The target is a DinB-like domain-containing protein from the Terrabacteria group, with the sequence: MESRDLLLTAFDNVEESVRGALDGVDPALLTVRLDPDANTIAWLVWHLTRVQDDHVAEVAGVEQAYTDAGWADRFALPFPPSAHGYGFSSADVGRTDITDPQLLVDYHADVHRRTAEFLRTLSAADLDRVVDERWDPPVTLGVRLLSVIGDDLQHAGQAALLRGLLERR

The starting design is a helical minibinder of 75 residues: MTPEEISAEIDRLLERLFGLRTVEEMLEFSVLSLMPFFERHPEAQAEFLRRLAEQYPKRDNATVDAVFGYALRDQ

Computed backbone of the complex, before any changes:
């Protein structure tokens, strides 16, 4: 299987996981915290999508969907458009007040479509190009994309676990 | 598969992950081994990632660090 096909498959699986975590969810659960400092389903899904949007757009050299397609205005969160949730305090997680599951699904679908479009342009050699010199060793495109996949799966898995726990209580 | 068997498989998958040396190996492992396991056992995904986060700071693997260290620190 070509590396491009493996990447496409990986991001398809991320989208399926996001859809599965949100499909049929009671919207009231999106902002529930298991304890006062716990992340929420809303934050987990918004954060993972923001990271993918931001990082893929950067390496593709394009404007990210959040600002290009008006998602920032639709979410209307009290953060700058550049925010992606990294380093959020417990209070900022609480201010991530998203109660429409379809908004999260639609934003992720747009980001996924854009990601897939970018991936289809790649050759195997492209994956070895350095995209970030600030690390040792420097980060290549392949490493950057795989790190986004890892972040996405981590947060989607947490969202699915959290939903199951909330529904069984 | 029983919960005990699933837990043991999580540990085996983590040991495989920490044994990988290249980005290509890690991508193949993720797509061909890890994602199919999560498809069959969706309940295992969060627990795998929880154990990964616990083990990551204690294990020395430059490839895992390059891939997951960035993402985990970007939290």
């Amino acid at each position: 299987m070509e590396s491009r096909d493996l990447l496409l498959t990986a991001f398809d699986n991320v989208e399926e996981s996001v859809r599965g975590a949100l499909d049929g969810v009671d919207p009231a659960l999106l902002t529930v915290r298991l304890d006062p400092d716990a992340n929420t389903i809303a934050w987990l899904v918004w954060h993972l999508t923001r990271v993918q949007d931001d990082h893929v757009a950067e390496v593709a050299g394009v404007e990210q969907a959040y600002t290009d397609a008006g998602w920032a205005d639709r979410f209307a969160l009290p953060f700058p458009p550049s925010a992606h949730g990294y380093g959020f305090s417990s209070a900022d997680v609480g201010r991530t007040d998203i109660t429409d599951p379809q908004l999260l699904v639609d934003y992720h679908a747009d980001v996924h479509r854009r990601t897939a479009e970018f991936l289809r342009t790649l050759s195997a050699a492209d994956l070895d190009r350095v995209v970030d010199e600030r690390w040792d060793p420097p980060v290549t495109l392949g490493v950057r994309l795989l790190s986004v996949i890892g972040d996405d799966l981590q947060h989607a898995g947490q969202a699915a676990l959290l939903r199951g726990l909330l529904e069984r209580r | 598969m029983t919960p005990e068997e699933i837990s043991a498989e999580i540990d085996r998958l983590l040991e495989r992950l920490f044994g990988l040396r290249t980005v290509e190996e890690m991508l193949e492992f993720s797509v061909l081994s890890l994602m199919p396991f999560f498809e069959r056992h969706p309940e295992a995904q969060a627990e795998f990632l929880r154990r990964l986060a616990e083990q990551y700071p204690k294990r020395d693997n430059a490839t895992v660090d390059a891939v997951f260290g960035y993402a985990l620190r970007d939290q």

The site is mostly helical. An N-terminal stretch of the target presents L6, L7, T9, A10 and N13, and a later stretch presents V143, L146, G150, L153, Q154 and G157. A loop containing W135 and P137 also contributes. All structures and binding outcomes here come from computed models of the complex, and none is measured.

## Mutant 1: positions 28 and 68

The binder takes two swaps, E to K at position 28 in helix 2 and F to D at position 68 in helix 4. The starting design has no reliable placement on the target, so its residues have no assignable partners.

Predicted binding is reduced, and the start remains the running best. The mutant is also unplaced. Either the charge reversal or the loss of an aromatic ring could be responsible.

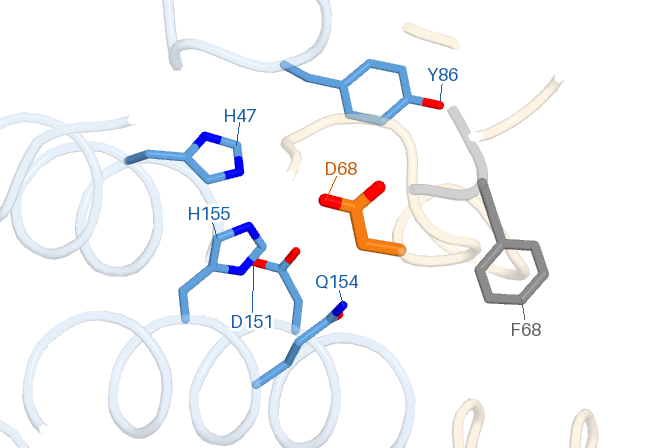
F to D at position 68 is shown with the old binder laid onto the new pose, the old side chain gray, the new one orange, and target H47, Y86, D151, Q154 and H155 blue. Here and below, any dashes link polar atoms that lie close in one sampled model; the text goes by what most predictions agree on, which may be fewer bonds.

## Mutant 2: positions 72 and 74

In the binder's C-terminal loop, L to D at position 72 accompanies D to W at position 74. The model rates this mutant less likely to bind, and both swaps are dropped. The pair moves a negative charge and adds a bulky ring, but without a dependable pose the cause stays open.

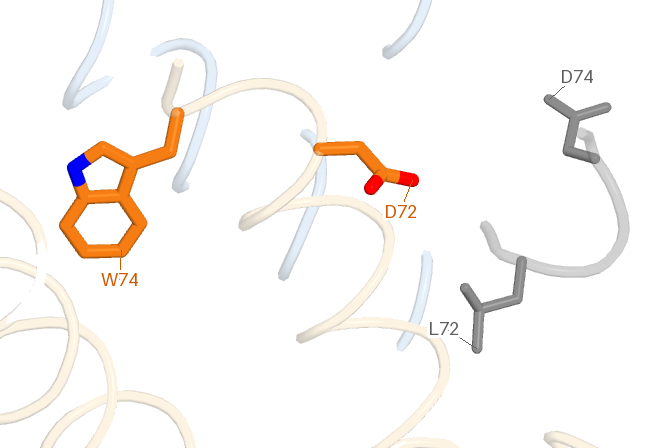
L to D at position 72 and D to W at position 74 appear with the old binder overlaid on the new pose and no target residue close enough to draw.

## Mutant 3: position 70

The swap is Y to P at position 70, at the end of binder helix 4. Predicted binding is essentially unchanged, the placement is still uncertain, and tyrosine stays. Proline usually disrupts a helix, though it may cost little so near the end.

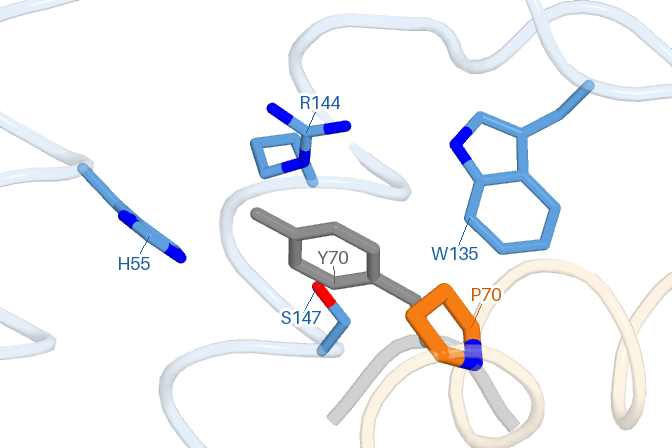
Y to P at position 70 is drawn with target H55, W135, R144 and S147.

## Mutant 4: position 23

V to A at position 23 trims a branched side chain in binder helix 2 to a methyl group. This reduces predicted binding, so valine is retained. Lost nonpolar surface is a plausible cause, although no trustworthy contacts are available to confirm it.

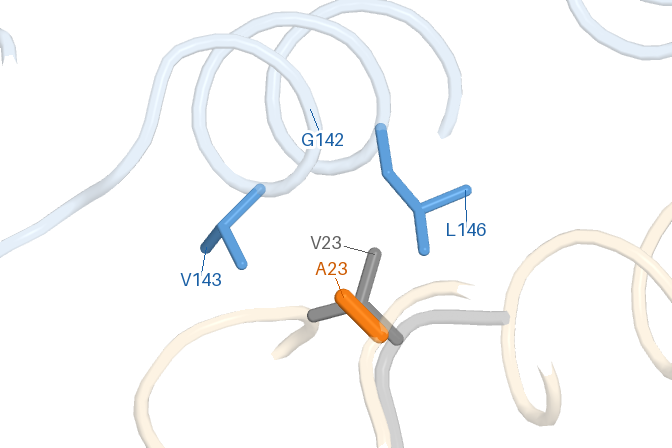
V to A at position 23 is shown beside target G142, V143 and L146.

## Mutant 5: position 71

A to Y at position 71 puts a large aromatic side chain just beyond binder helix 4. By the model, the mutant is about as likely to bind as the start, and it is set aside. The added ring does not settle the binder onto the target.

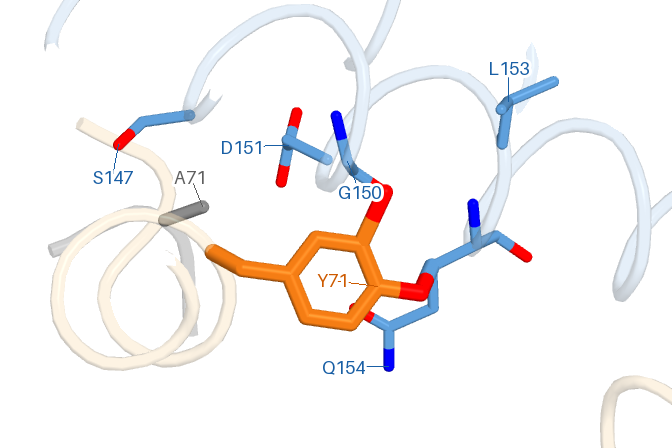
A to Y at position 71 appears with target S147, G150, D151, L153 and Q154.

## Mutant 6: positions 46 and 74

A to H at position 46, in binder helix 3, is paired with D to V at position 74 in the terminal loop. Predicted binding stays about level, and neither swap is kept. With the pose unresolved, two neutral changes cannot be told from two that cancel.

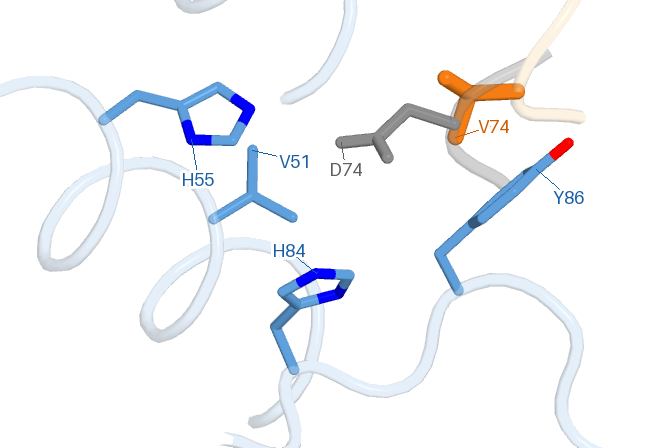
D to V at position 74 is drawn with target V51, H55, H84 and Y86.

## Mutant 7: positions 23 and 27

Binder helix 2 receives V to L at position 23 and L to S at position 27. Relative to the start, predicted binding is reduced, and the pair is discarded. No clear binding mode emerges. Serine gives up both nonpolar surface and helix propensity, which may matter, but the altered shape at position 23 could also contribute.

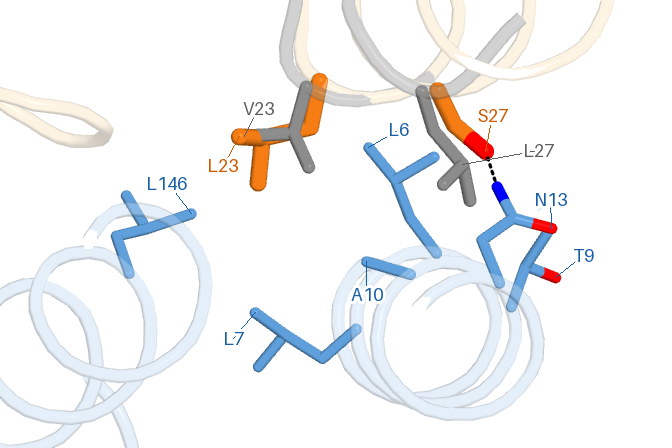
V to L at position 23 and L to S at position 27 are shown with target L6, L7, T9, A10, N13 and L146, the old binder overlaid on the new pose.

## Mutant 8: positions 45 and 49

Binder helix 3 receives Q to V at position 45 and L to K at position 49. The result is less likely to bind, by the model, and the start stands. One swap removes a hydrogen-bonding amide and the other puts a charge at a nonpolar position. Either might be costly, and the pose is too uncertain to decide.

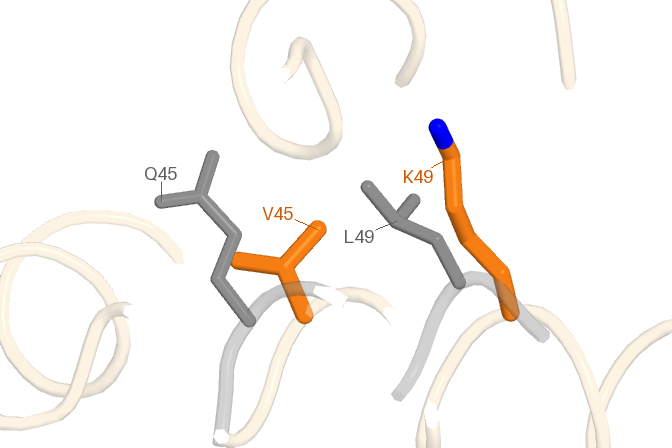
Q to V at position 45 and L to K at position 49 appear with the old binder laid onto the new pose and no target residue within drawing range.

## Mutant 9: positions 68 and 70

F to R at position 68 and Y to E at position 70 exchange two aromatic residues of binder helix 4 for charged ones. Predicted binding is reduced, and neither is carried forward. The mutant has no reliable pose. Both mutants with a charge at position 68 lose ground, which suggests a preference for a nonpolar residue, although each carries a second swap.

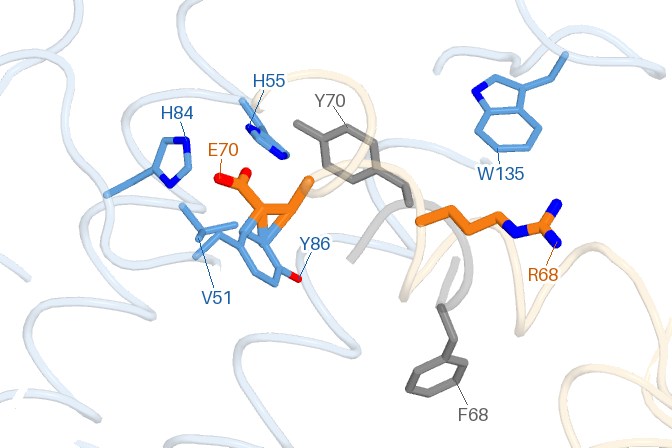
F to R at position 68 and Y to E at position 70 are drawn with target V51, H55, H84, Y86 and W135, the old binder overlaid on the new pose.

## Mutant 10: positions 66 and 75

A to Q at position 66, in binder helix 4, comes with Q to H at position 75, the last residue. Predicted binding is greatly improved, and this mutant becomes the running best.

The binder now adopts a well-defined pose. Its Q66 lies against target W135, V139 and V143 and forms a hydrogen bond to the backbone of P137, while its H75 rests on target W43. Glutamine plausibly suits the target loop because its methylene groups can cover nonpolar surface as its amide reaches the backbone. This mutant alone cannot divide the credit between the swaps.

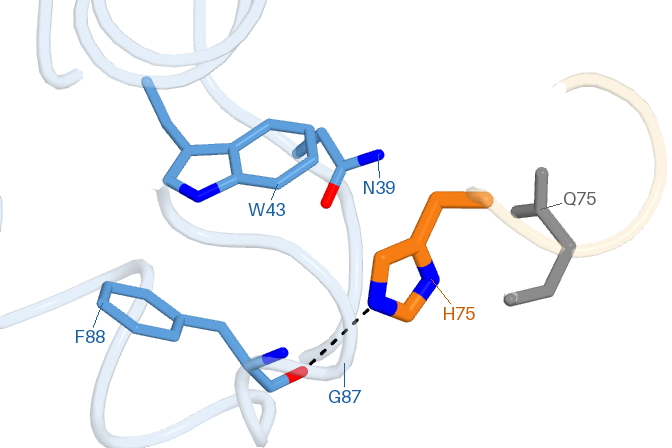
Q to H at position 75 is shown with target N39, W43, G87 and F88.

## Mutant 11: positions 35 and 67

The swaps are M to L at position 35 in helix 2 and V to W at position 67 in helix 4. In the running best, binder M35 contacts target A10, N13 and L153, and binder V67 sits against target V143 and L146.

Predicted binding is sharply reduced, so mutant 10 remains the running best. The defined pose is lost. Tryptophan may be too large for the space valine fills, or branched leucine may fit less well than flexible methionine.

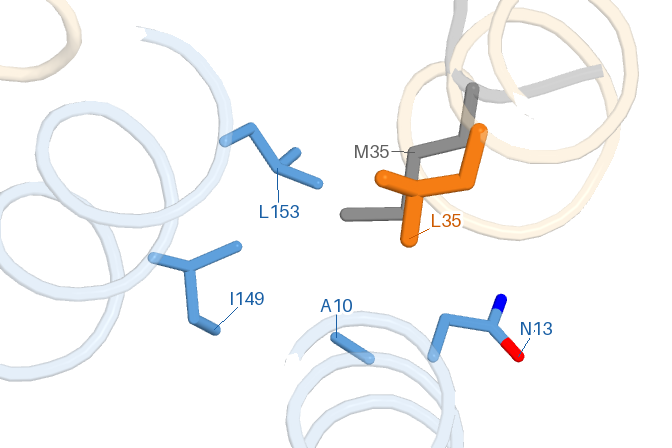
M to L at position 35 appears with target A10, N13, I149 and L153.

## Mutant 12: position 31

V to Y at position 31 alters a residue of binder helix 2 that nestles against target L6 and T9. The model finds this mutant far less likely to bind, and valine stays. The binder can no longer be placed with confidence. A likely reading is that the helices approach too closely here to admit a long ring with a polar tip.

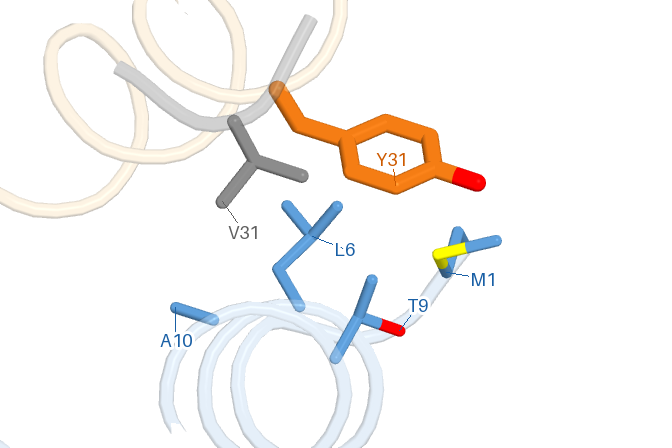
V to Y at position 31 is drawn with target M1, L6, T9 and A10.

## Mutant 13: position 75

H to Q at position 75 returns the binder's last residue to its starting identity, replacing the histidine that leans on target W43. Predicted binding is improved, giving a new running best.

Binder Q75 forms a hydrogen bond to target Q154 and, through its backbone, another to target N39. Binder D74 also gains contact with target D151. These polar partners may hold the tail better than the contact with W43 does. The mutant differs from the start only at position 66, so that glutamine is sufficient for the large predicted gain over the start.

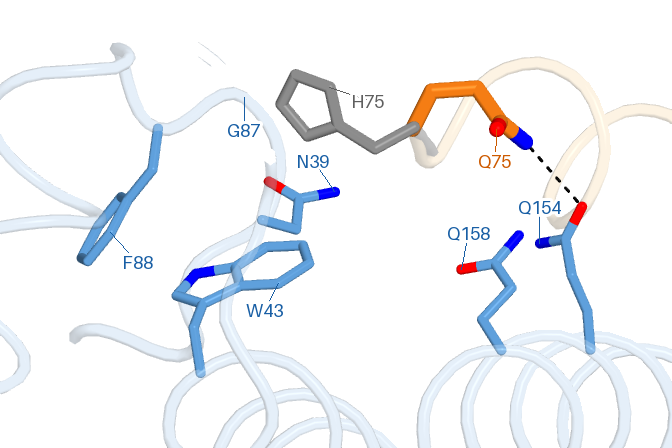
H to Q at position 75 is shown with target N39, W43, G87, F88, Q154 and Q158.

## Mutant 14: position 49

L to F at position 49 enlarges a residue of binder helix 3 that touches target Q154. Predicted binding improves by a wide margin, and the swap joins the running best.

Binder F49 covers target G150, L153 and Q154. Glycine has no side chain, so G150 probably leaves a shallow hollow that a flat ring fills better than leucine. The wider interface also adjusts. Binder Q45, A46 and F68 gain contacts with target G157, L161 and G150, respectively, while binder V23, Q66 and Y70 lose theirs with target L146, W135 and D151. Part of the benefit may come from this reseating.

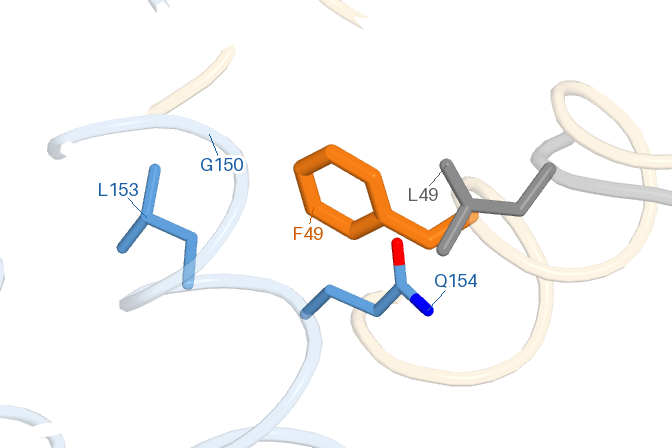
L to F at position 49 appears with target G150, L153 and Q154.

## Mutant 15: position 71

A to L at position 71 extends a binder loop residue that only grazes target S147. Predicted binding is about the same, and alanine is retained. Leucine makes fuller contact with target S147 and reaches D151, but both are polar and probably offer a hydrocarbon little reward. Tyrosine at this position is similarly neutral in the starting design.

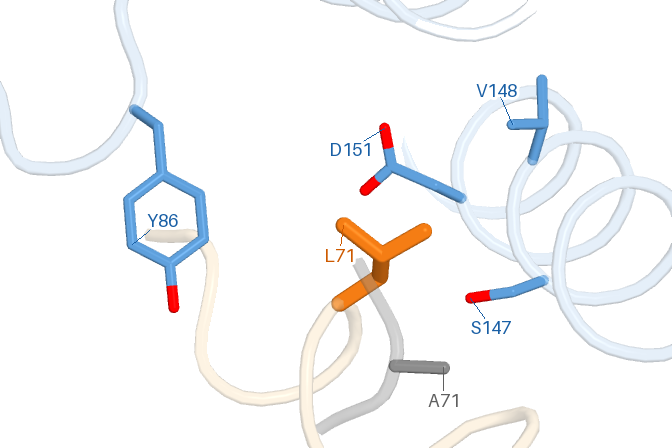
A to L at position 71 is drawn with target Y86, S147, V148 and D151, the old binder laid onto the new pose.

## Mutant 16: position 73

R to S at position 73 shortens a binder loop residue in glancing contact with target W135. The swap leaves predicted binding practically unchanged and is not kept. Binder S73 forms a hydrogen bond to target Y86. Such a bond in a loop may do little more than replace one made to water.

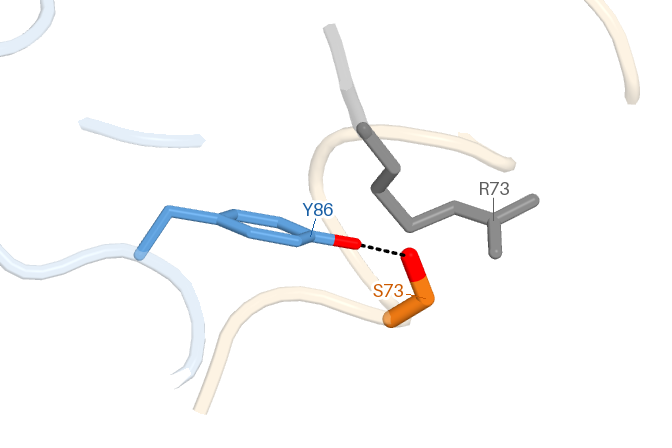
R to S at position 73 is shown with target Y86.

## The resulting design and its site

The overall best is mutant 14: MTPEEISAEIDRLLERLFGLRTVEEMLEFSVLSLMPFFERHPEAQAEFFRRLAEQYPKRDNATVDQVFGYALRDQ

It differs from the start by A to Q at position 66 and L to F at position 49. Its predicted binding is greatly improved, and its interface is modelled with confidence.

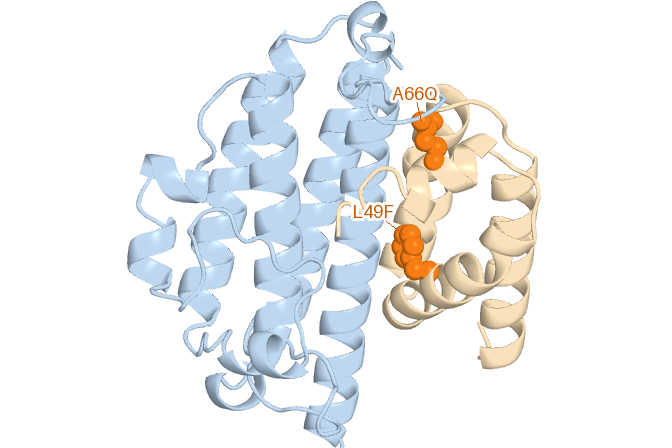
The whole final complex is shown with the target pale blue, the binder pale orange, and the side chains that differ from the start as orange spheres.

The predictions favor a largely nonpolar binding face supported by hydrogen bonds. The clearest preferences are an aromatic ring at binder position 49, over target G150 and L153, and glutamine at position 66, reaching the backbone of target P137. Glutamine is also preferred to histidine at position 75.

Along binder helix 2, the modelled interface rests on nonpolar side chains of moderate size. V23 meets target G142 and V143, L27 meets target S3, L6, L7 and L146, V31 meets target L6, T9 and A10, and M35 meets target A10, N13 and L153. Elsewhere on the binder, the amide of Q45 bonds to target S17 and the backbone of L153, V67 lies on target V143 and L146, and F68 covers target G150. Positions 27, 35, 45, 67 and 68 are tested only in paired swaps, so their individual needs are less certain. Binder E24 and E39 sit near like charges on target D128 and E16, at an untested cost.

The predictions argue against a bulky ring at position 31 and against shrinking position 23. More tentatively, they disfavor bulk at 67, a small polar residue at 27, and charge at 49 or 68. Extra contacts from loop positions 71 and 73 bring no clear predicted gain, so the fit of the helices against the target deserves attention first.